# Substitutions in a minibinder against a bacterial DUF4258 domain-containing protein

Target, a DUF4258 domain-containing protein: MAANVLDQVRAAAAKKVLYLPHAVRQMSRPSRMISPAEVDAAIAAGELIEDYPEDVRGHSCLLLGSGDSGRPIHVVCAPKPDYLAIITAYIPHPEQWSADFKRRK

Starting binder and first baseline: QTYAEFLASNFRYFAEKEGGDMEQLAVIIYNIKKYALELGMTKKEFEKLLRENLPKEIAEKILSYTDKELEKLDDKYFKNQ

All structures and binding effects described here are computed, and none is measured.

## Y3E

Predicted annotation for Y3E: affinity-reducing. In helix 1, binder Tyr3 hydrogen-bonds to the backbone of target Ser28 and rests against Pro30 and Met33. The mutant cannot be placed reliably, perhaps because a carboxylate is a poor substitute for a ring on this nonpolar patch. The baseline stays.

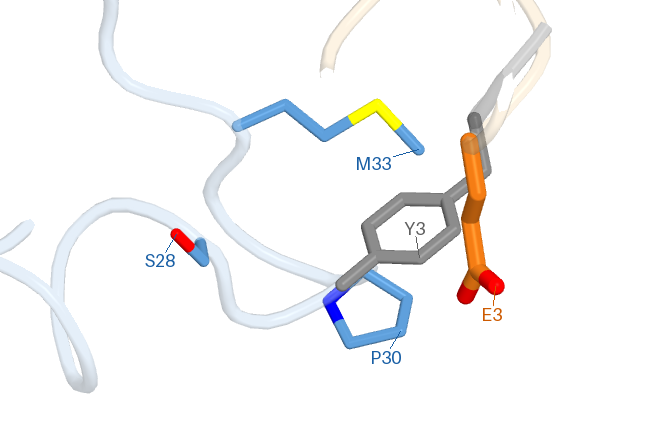
Y3E near target Ser28, Pro30 and Met33, with the old side chain gray, the new one orange and target residues blue. Only one of the repeated predictions is pictured each time, with dashes for its possible hydrogen bonds; the text counts only contacts that most of the models share.

## T2W/Y3I/Y13F/Q24T

In the presence of T2W/Y3I/Y13F/Q24T, predicted binding appears greatly diminished. Binder Thr2 only grazes the target, but Tyr3, Tyr13 and Gln24 hydrogen-bond to target Ser28, Asp40 and Lys16, respectively. Disrupting these bonds together may explain why no dependable complex emerges, though no single substitution can be blamed.

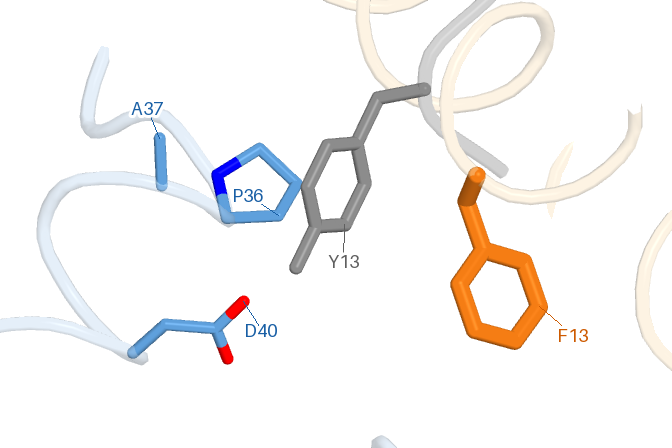
Y13F, laid onto the baseline pose, beside target Pro36, Ala37 and Asp40.

## F14E

If F14E is engineered into this binder, the target is expected to find it a looser partner. Binder Phe14, in helix 1, lies against target Tyr19 and Pro36. The mutant's placement is uncertain, but glutamate would probably shed water here without gaining a charged partner.

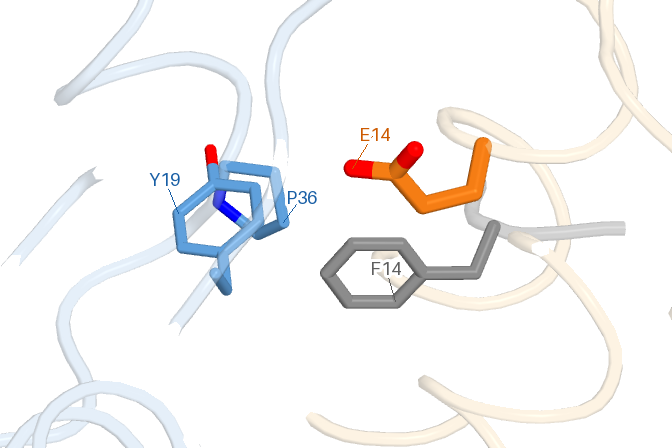
F14E beside target Tyr19 and Pro36.

## F6D

Predicted annotation for F6D: strongly affinity-enhancing. Binder Phe6 spans target Ser28, Met33, Ile34 and Ser35, whereas Asp6 reaches only Met33. However, binder Leu7 and Asn10 now also meet Met33, and Asn10 hydrogen-bonds to the backbone of target Ile34. The smaller side chain may let helix 1 settle differently. Binder Tyr13 and Gln24 lose their hydrogen bonds, while Lys34 no longer crowds the like-charged target Arg25. This mutant becomes the baseline.

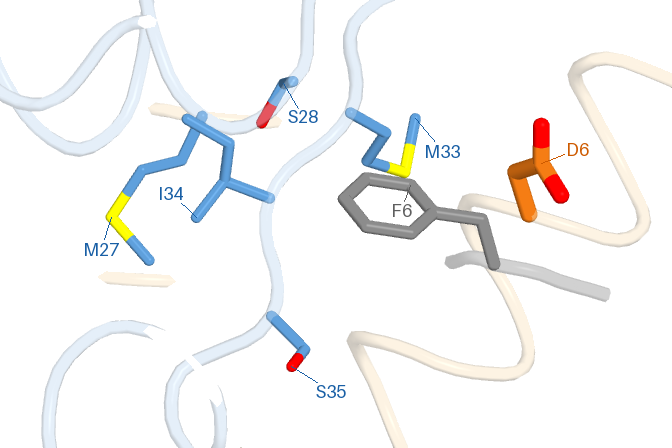
F6D among target Met27, Ser28, Met33, Ile34 and Ser35.

## L7D/E18N

With L7D/E18N present, modelled binding appears much diminished. Binder Leu7 touches target Met33, while Glu18 only brushes target Lys16, Val17 and Tyr19. The mutant has no trustworthy docking. Another acid next to binder Asp6, facing a methionine, is a plausible cause, but Asn18 may contribute.

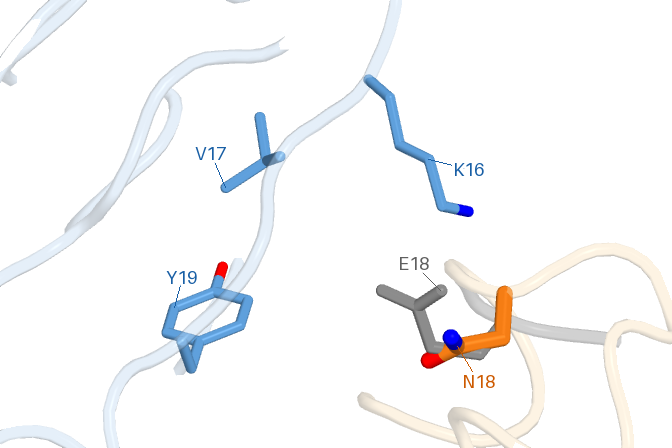
E18N, overlaid on the baseline pose, near target Lys16, Val17 and Tyr19.

## N10Y/I32V

Built with N10Y/I32V, the binder is predicted to be a far looser partner. No reliable arrangement is found. Tyrosine may be too large to reproduce the bond from binder Asn10 to the target Ile34 backbone, and valine shortens the helix 2 side chain that meets target Val24.

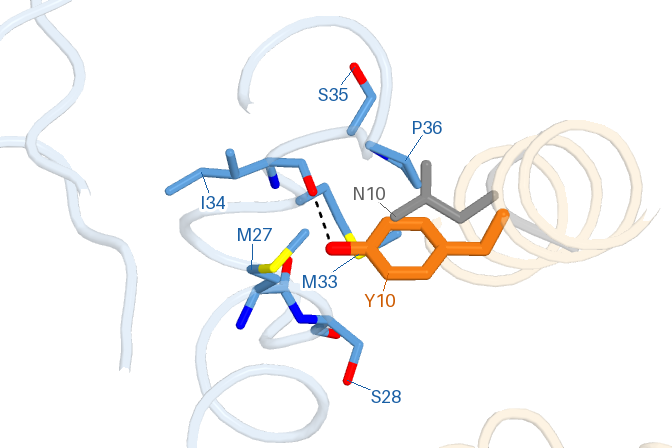
N10Y beside target Met33, Ile34, Ser35 and Pro36.

## Y35E

Computed annotation for Y35E: strongly affinity-reducing. Binder Tyr35, in helix 2, lies along target Arg25, Ser28, Arg29 and Pro30. Glu35 forms salt bridges with both arginines but leaves Pro30, and binder Asn10 and Lys17 lose contact with target Met33 and Tyr19, respectively. In this background, the new charge pairs apparently do not repay the lost packing.

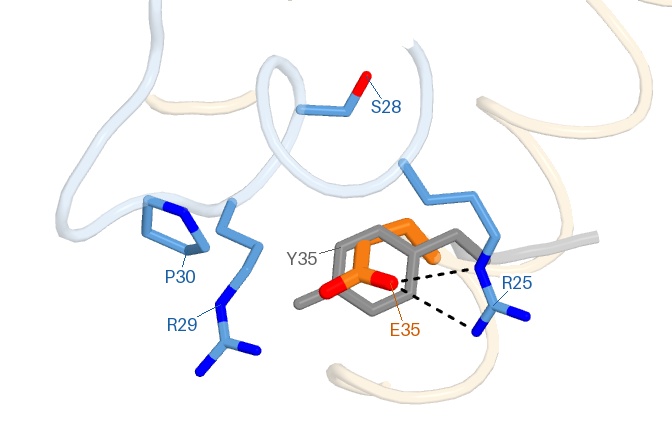
Y35E against target Arg25, Ser28, Arg29 and Pro30.

## Y3E/D6F/N31H/I32Q

In the presence of Y3E/D6F/N31H/I32Q, predicted binding appears sharply diminished. Binder Glu3 lacks the hydrogen bond to target Ser28, and Gln32 scarcely reaches target Val24, although His31 keeps the contacts of Asn31. Phe6 recovers its broad footprint, while the Leu7 and Asn10 contacts that came with Asp6 disappear. Any of these losses may matter.

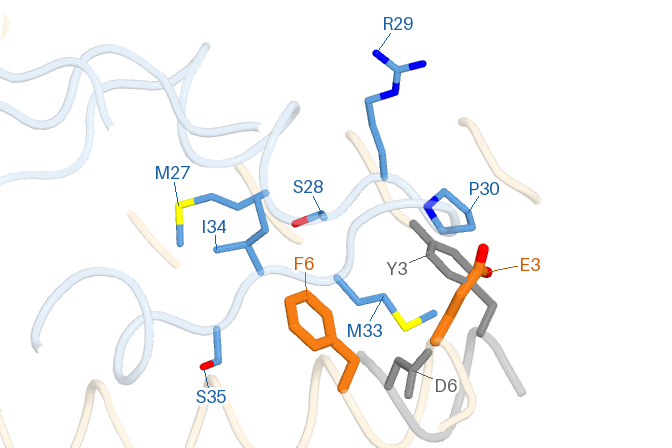
D6F and Y3E near target Ser28, Pro30, Met33 and Ile34.

## Y3W/L7V/D74N/F78A

If Y3W/L7V/D74N/F78A is introduced, the target is expected to find the binder a much looser partner. In helix 5, binder Phe78 covers target Tyr19, Leu20 and Pro21, whereas Ala78 only skims Pro21. Binder Trp3 keeps its packing but lacks the bond to target Ser28. Val7 still meets target Met33, and Asn74 moves against target Pro21. Removal of the Phe78 ring is a likely cost, though it is not tested alone.

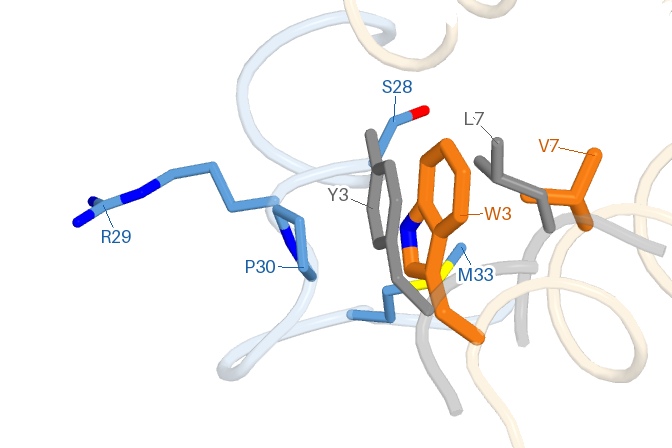
Y3W and L7V beside target Ser28, Arg29, Pro30 and Met33.

## D21Y/F78M

Predicted annotation for D21Y/F78M: strongly affinity-reducing. Tyrosine removes the charge that pairs the binder's loop residue Asp21 with target Lys16, and methionine replaces the flat Phe78 ring with a flexible chain. Either could hurt, and the modelled complex is too uncertain to distinguish them.

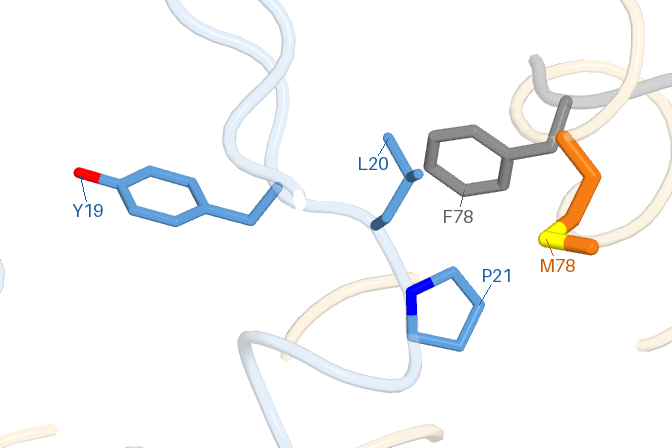
F78M, laid onto the baseline pose, near target Tyr19, Leu20 and Pro21.

## E38Y

In the presence of E38Y, computed binding appears greatly diminished. Binder Glu38, in helix 2, forms a salt bridge with target Arg25, and the mutant finds no convincing fit. Because the substitution stands alone, it suggests that this charge pair matters, or that a bulky ring is unwelcome here.

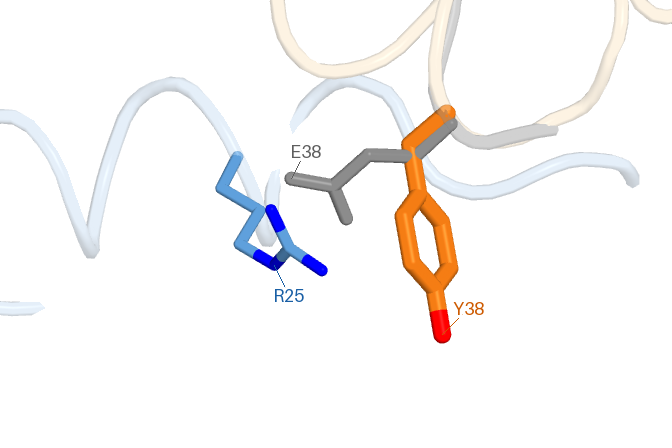
E38Y, overlaid on the baseline pose, beside target Arg25.

## N10Y/Y77F

With N10Y/Y77F engineered in, the binder is predicted to be a far looser partner. Binder Tyr77 rests on target Leu18, and phenylalanine retains its ring. As in the earlier Tyr10 mutant, no dependable complex forms. Suspicion falls on replacing Asn10, although both tests include another substitution.

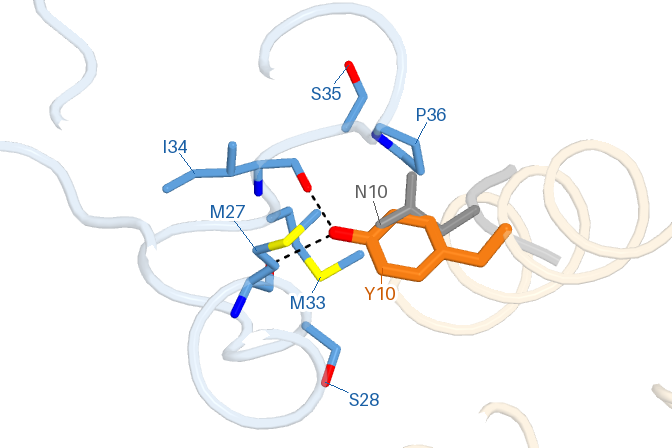
N10Y with target Met27, Ser28, Met33 and Ile34.

## K17T/D74M

Predicted annotation for K17T/D74M: affinity-enhancing. Binder Thr17 gives up the lysine's salt bridge with target Asp40 and its packing against Tyr19 and Pro36. Binder Met74 sits against target Pro21, which Asp74 hardly reaches. Elsewhere, binder Asn10 meets target Ser35, and Gln24 hydrogen-bonds to the target Tyr19 backbone. These gains seem to outweigh the losses, and both substitutions join Asp6 in the baseline.

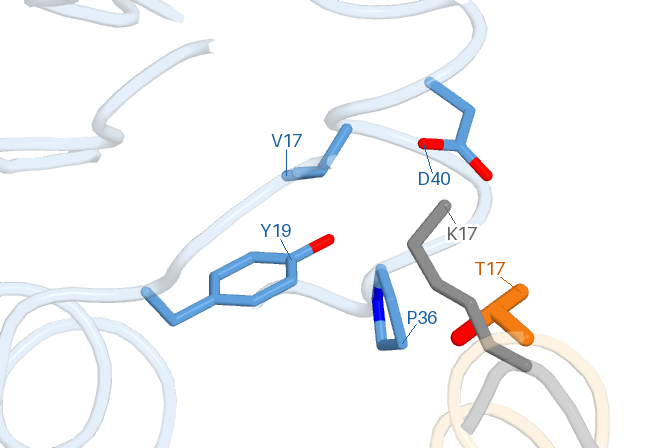
K17T near target Val17, Tyr19, Pro36 and Asp40.

## Y3L/I32F

With Y3L/I32F present, predicted binding appears much diminished. The mutant's position is unresolved. A leucine side chain cannot supply the bond from binder Tyr3 to target Ser28, and Phe32 may be too bulky beside target Val24.

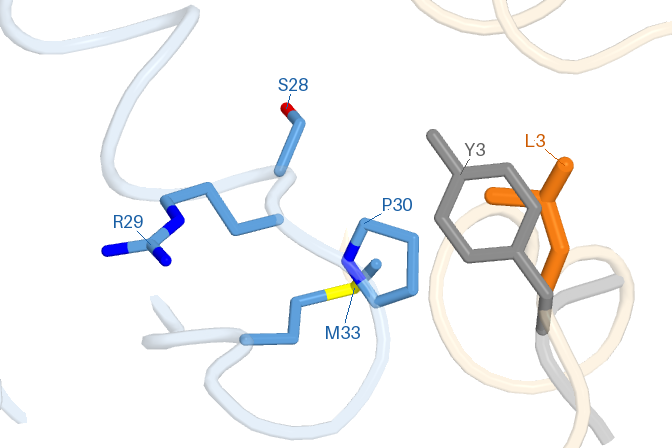
Y3L, laid onto the baseline pose, near target Ser28, Arg29, Pro30 and Met33.

## N31Y/Y35F

If N31Y/Y35F is introduced, the target is expected to find the binder a far looser partner. Both new rings retain their predecessors' contacts, but binder Phe14 leaves target Met27 and binder Met74 leaves target Pro21. These modest changes do not readily explain so large a drop.

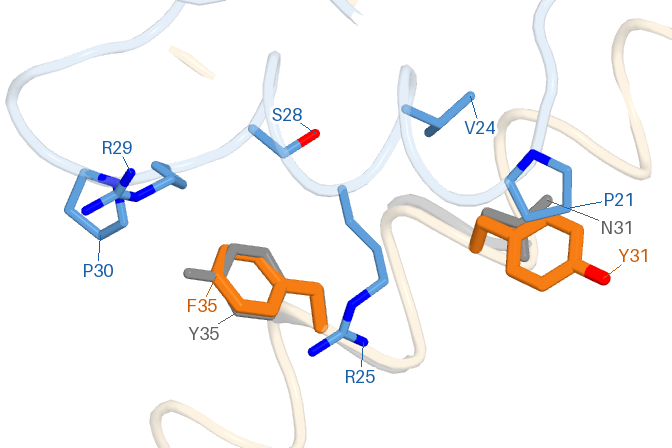
Y35F and N31Y along target Pro21, Val24, Arg25 and Pro30.

## N31D/I32L

Computed annotation for N31D/I32L: strongly affinity-reducing. Binder Asn31 meets target Pro21 and Val24, and binder Ile32 shares Val24. Although sizes hardly change, the mutant cannot be docked with confidence. This nonpolar patch may be sensitive to added charge, altered branching or both.

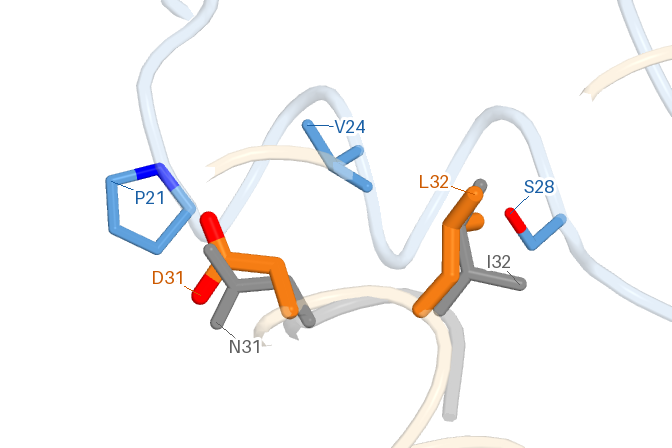
N31D and I32L beside target Pro21, Val24 and Ser28.

## D6F/Y35E/L39N/M74E

In the presence of D6F/Y35E/L39N/M74E, predicted binding appears enhanced. Binder Phe6 again spans target Ser28 and Met33 through Ser35, and Glu35 pairs with target Arg25. Asn39 and Glu74 keep the contacts with target Pro30 and Pro21, respectively. Binder Tyr13 and Gln24 regain their original hydrogen bonds, while Leu7 leaves target Met33 and Asn10 trades target Met33 and Ile34 for Pro36.

Both Phe6 and Glu35 fare much worse in earlier single comparisons, so their value probably depends on the surrounding sequence. All four substitutions enter the baseline.

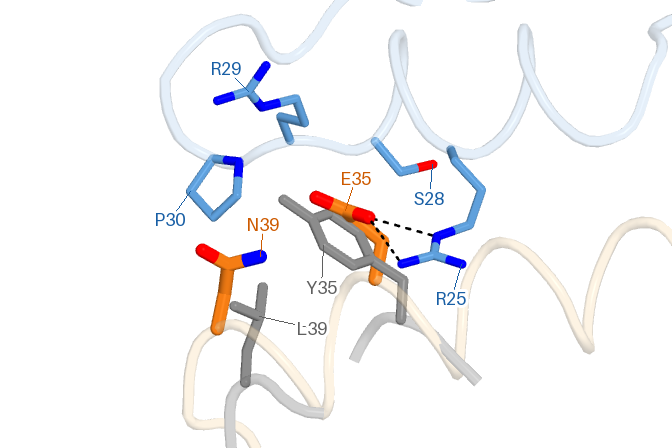
Y35E and L39N near target Arg25, Ser28, Arg29 and Pro30.

## Y3W/Y13F

If Y3W/Y13F is engineered in, the target is expected to find the binder an essentially unchanged partner. This time binder Trp3 keeps both the packing and the backbone bond to target Ser28. Phe13 stays on target Pro36, and losing the hydrogen bonds to target Asp40 and Lys16 brings no evident net cost. The baseline keeps its tyrosines.

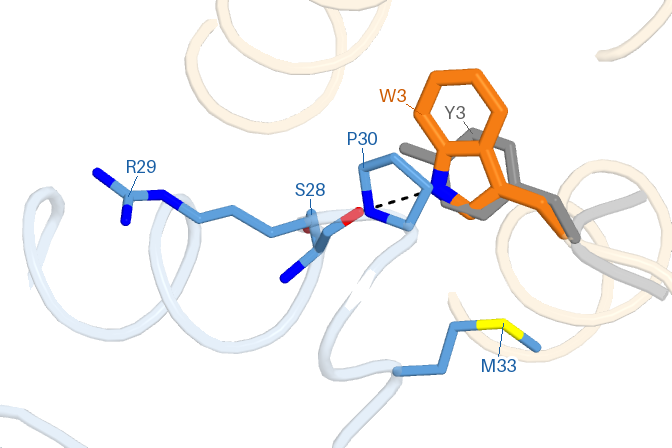
Y3W beside target Ser28, Arg29, Pro30 and Met33.

## Y3E/N31H/E35Y/E38K

Predicted annotation for Y3E/N31H/E35Y/E38K: strongly affinity-reducing. The binder loses Tyr3 and the glutamates that pair with target Arg25, and Lys38 would bring a like charge toward that arginine. Repulsion is plausible, but no credible complex is available to show it. The baseline stands.

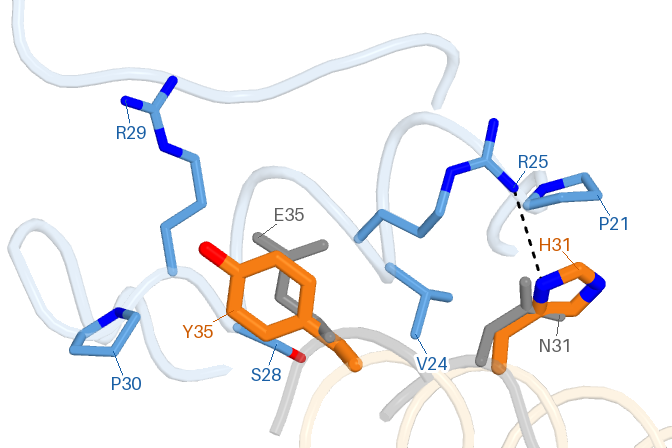
E35Y and N31H near target Pro21, Val24, Arg25 and Arg29.

## Final sequence and target preferences

The best design is the D6F/Y35E/L39N/M74E mutant, which differs from the start by K17T/Y35E/L39N/D74E. Its interface is modelled confidently, and its predicted binding is far better than that of the start.

Final binder: QTYAEFLASNFRYFAETEGGDMEQLAVIIYNIKKEALENGMTKKEFEKLLRENLPKEIAEKILSYTDKELEKLEDKYFKNQ

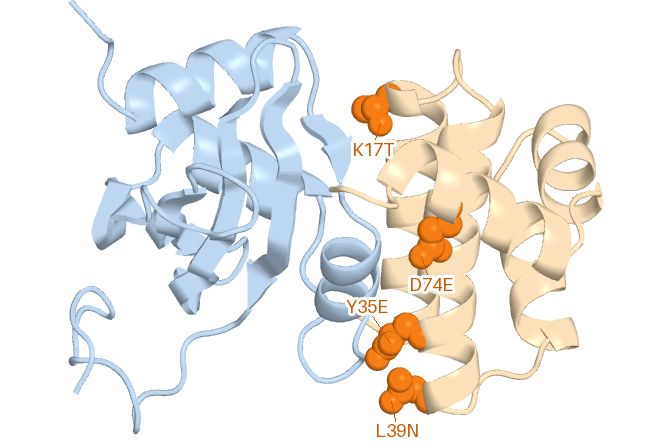
The final complex, with the target pale blue, the binder pale orange and side chains that differ from the start as orange spheres.

In binder helix 1, the predictions favor an aromatic hydrogen-bond donor at position 3, covering target Pro30 and Met33 and reaching the Ser28 backbone. Tyrosine does this, as does tryptophan in the final background. They also favor rings at positions 13 and 14 against target Pro36, with the Tyr13 hydroxyl apparently optional, and a compact asparagine at 10. Position 6 takes aspartate or phenylalanine, depending on context.

In helix 2, the favored designs keep Asn31 and Ile32 against target Val24 and Glu38 opposite target Arg25. Glu35 appears in an improved design only alongside other substitutions. In helix 5, they keep Phe78 over target Leu20 and Pro21, and the best pair it with a longer side chain at 74 that reaches Pro21. Much of this evidence comes from combined substitutions.

The predictions argue against glutamate at binder positions 3 and 14 and against losing the acid at 38. More tentatively, they disfavor bulk at 10 or 31, reshaping Ile32 and removing the ring at 78.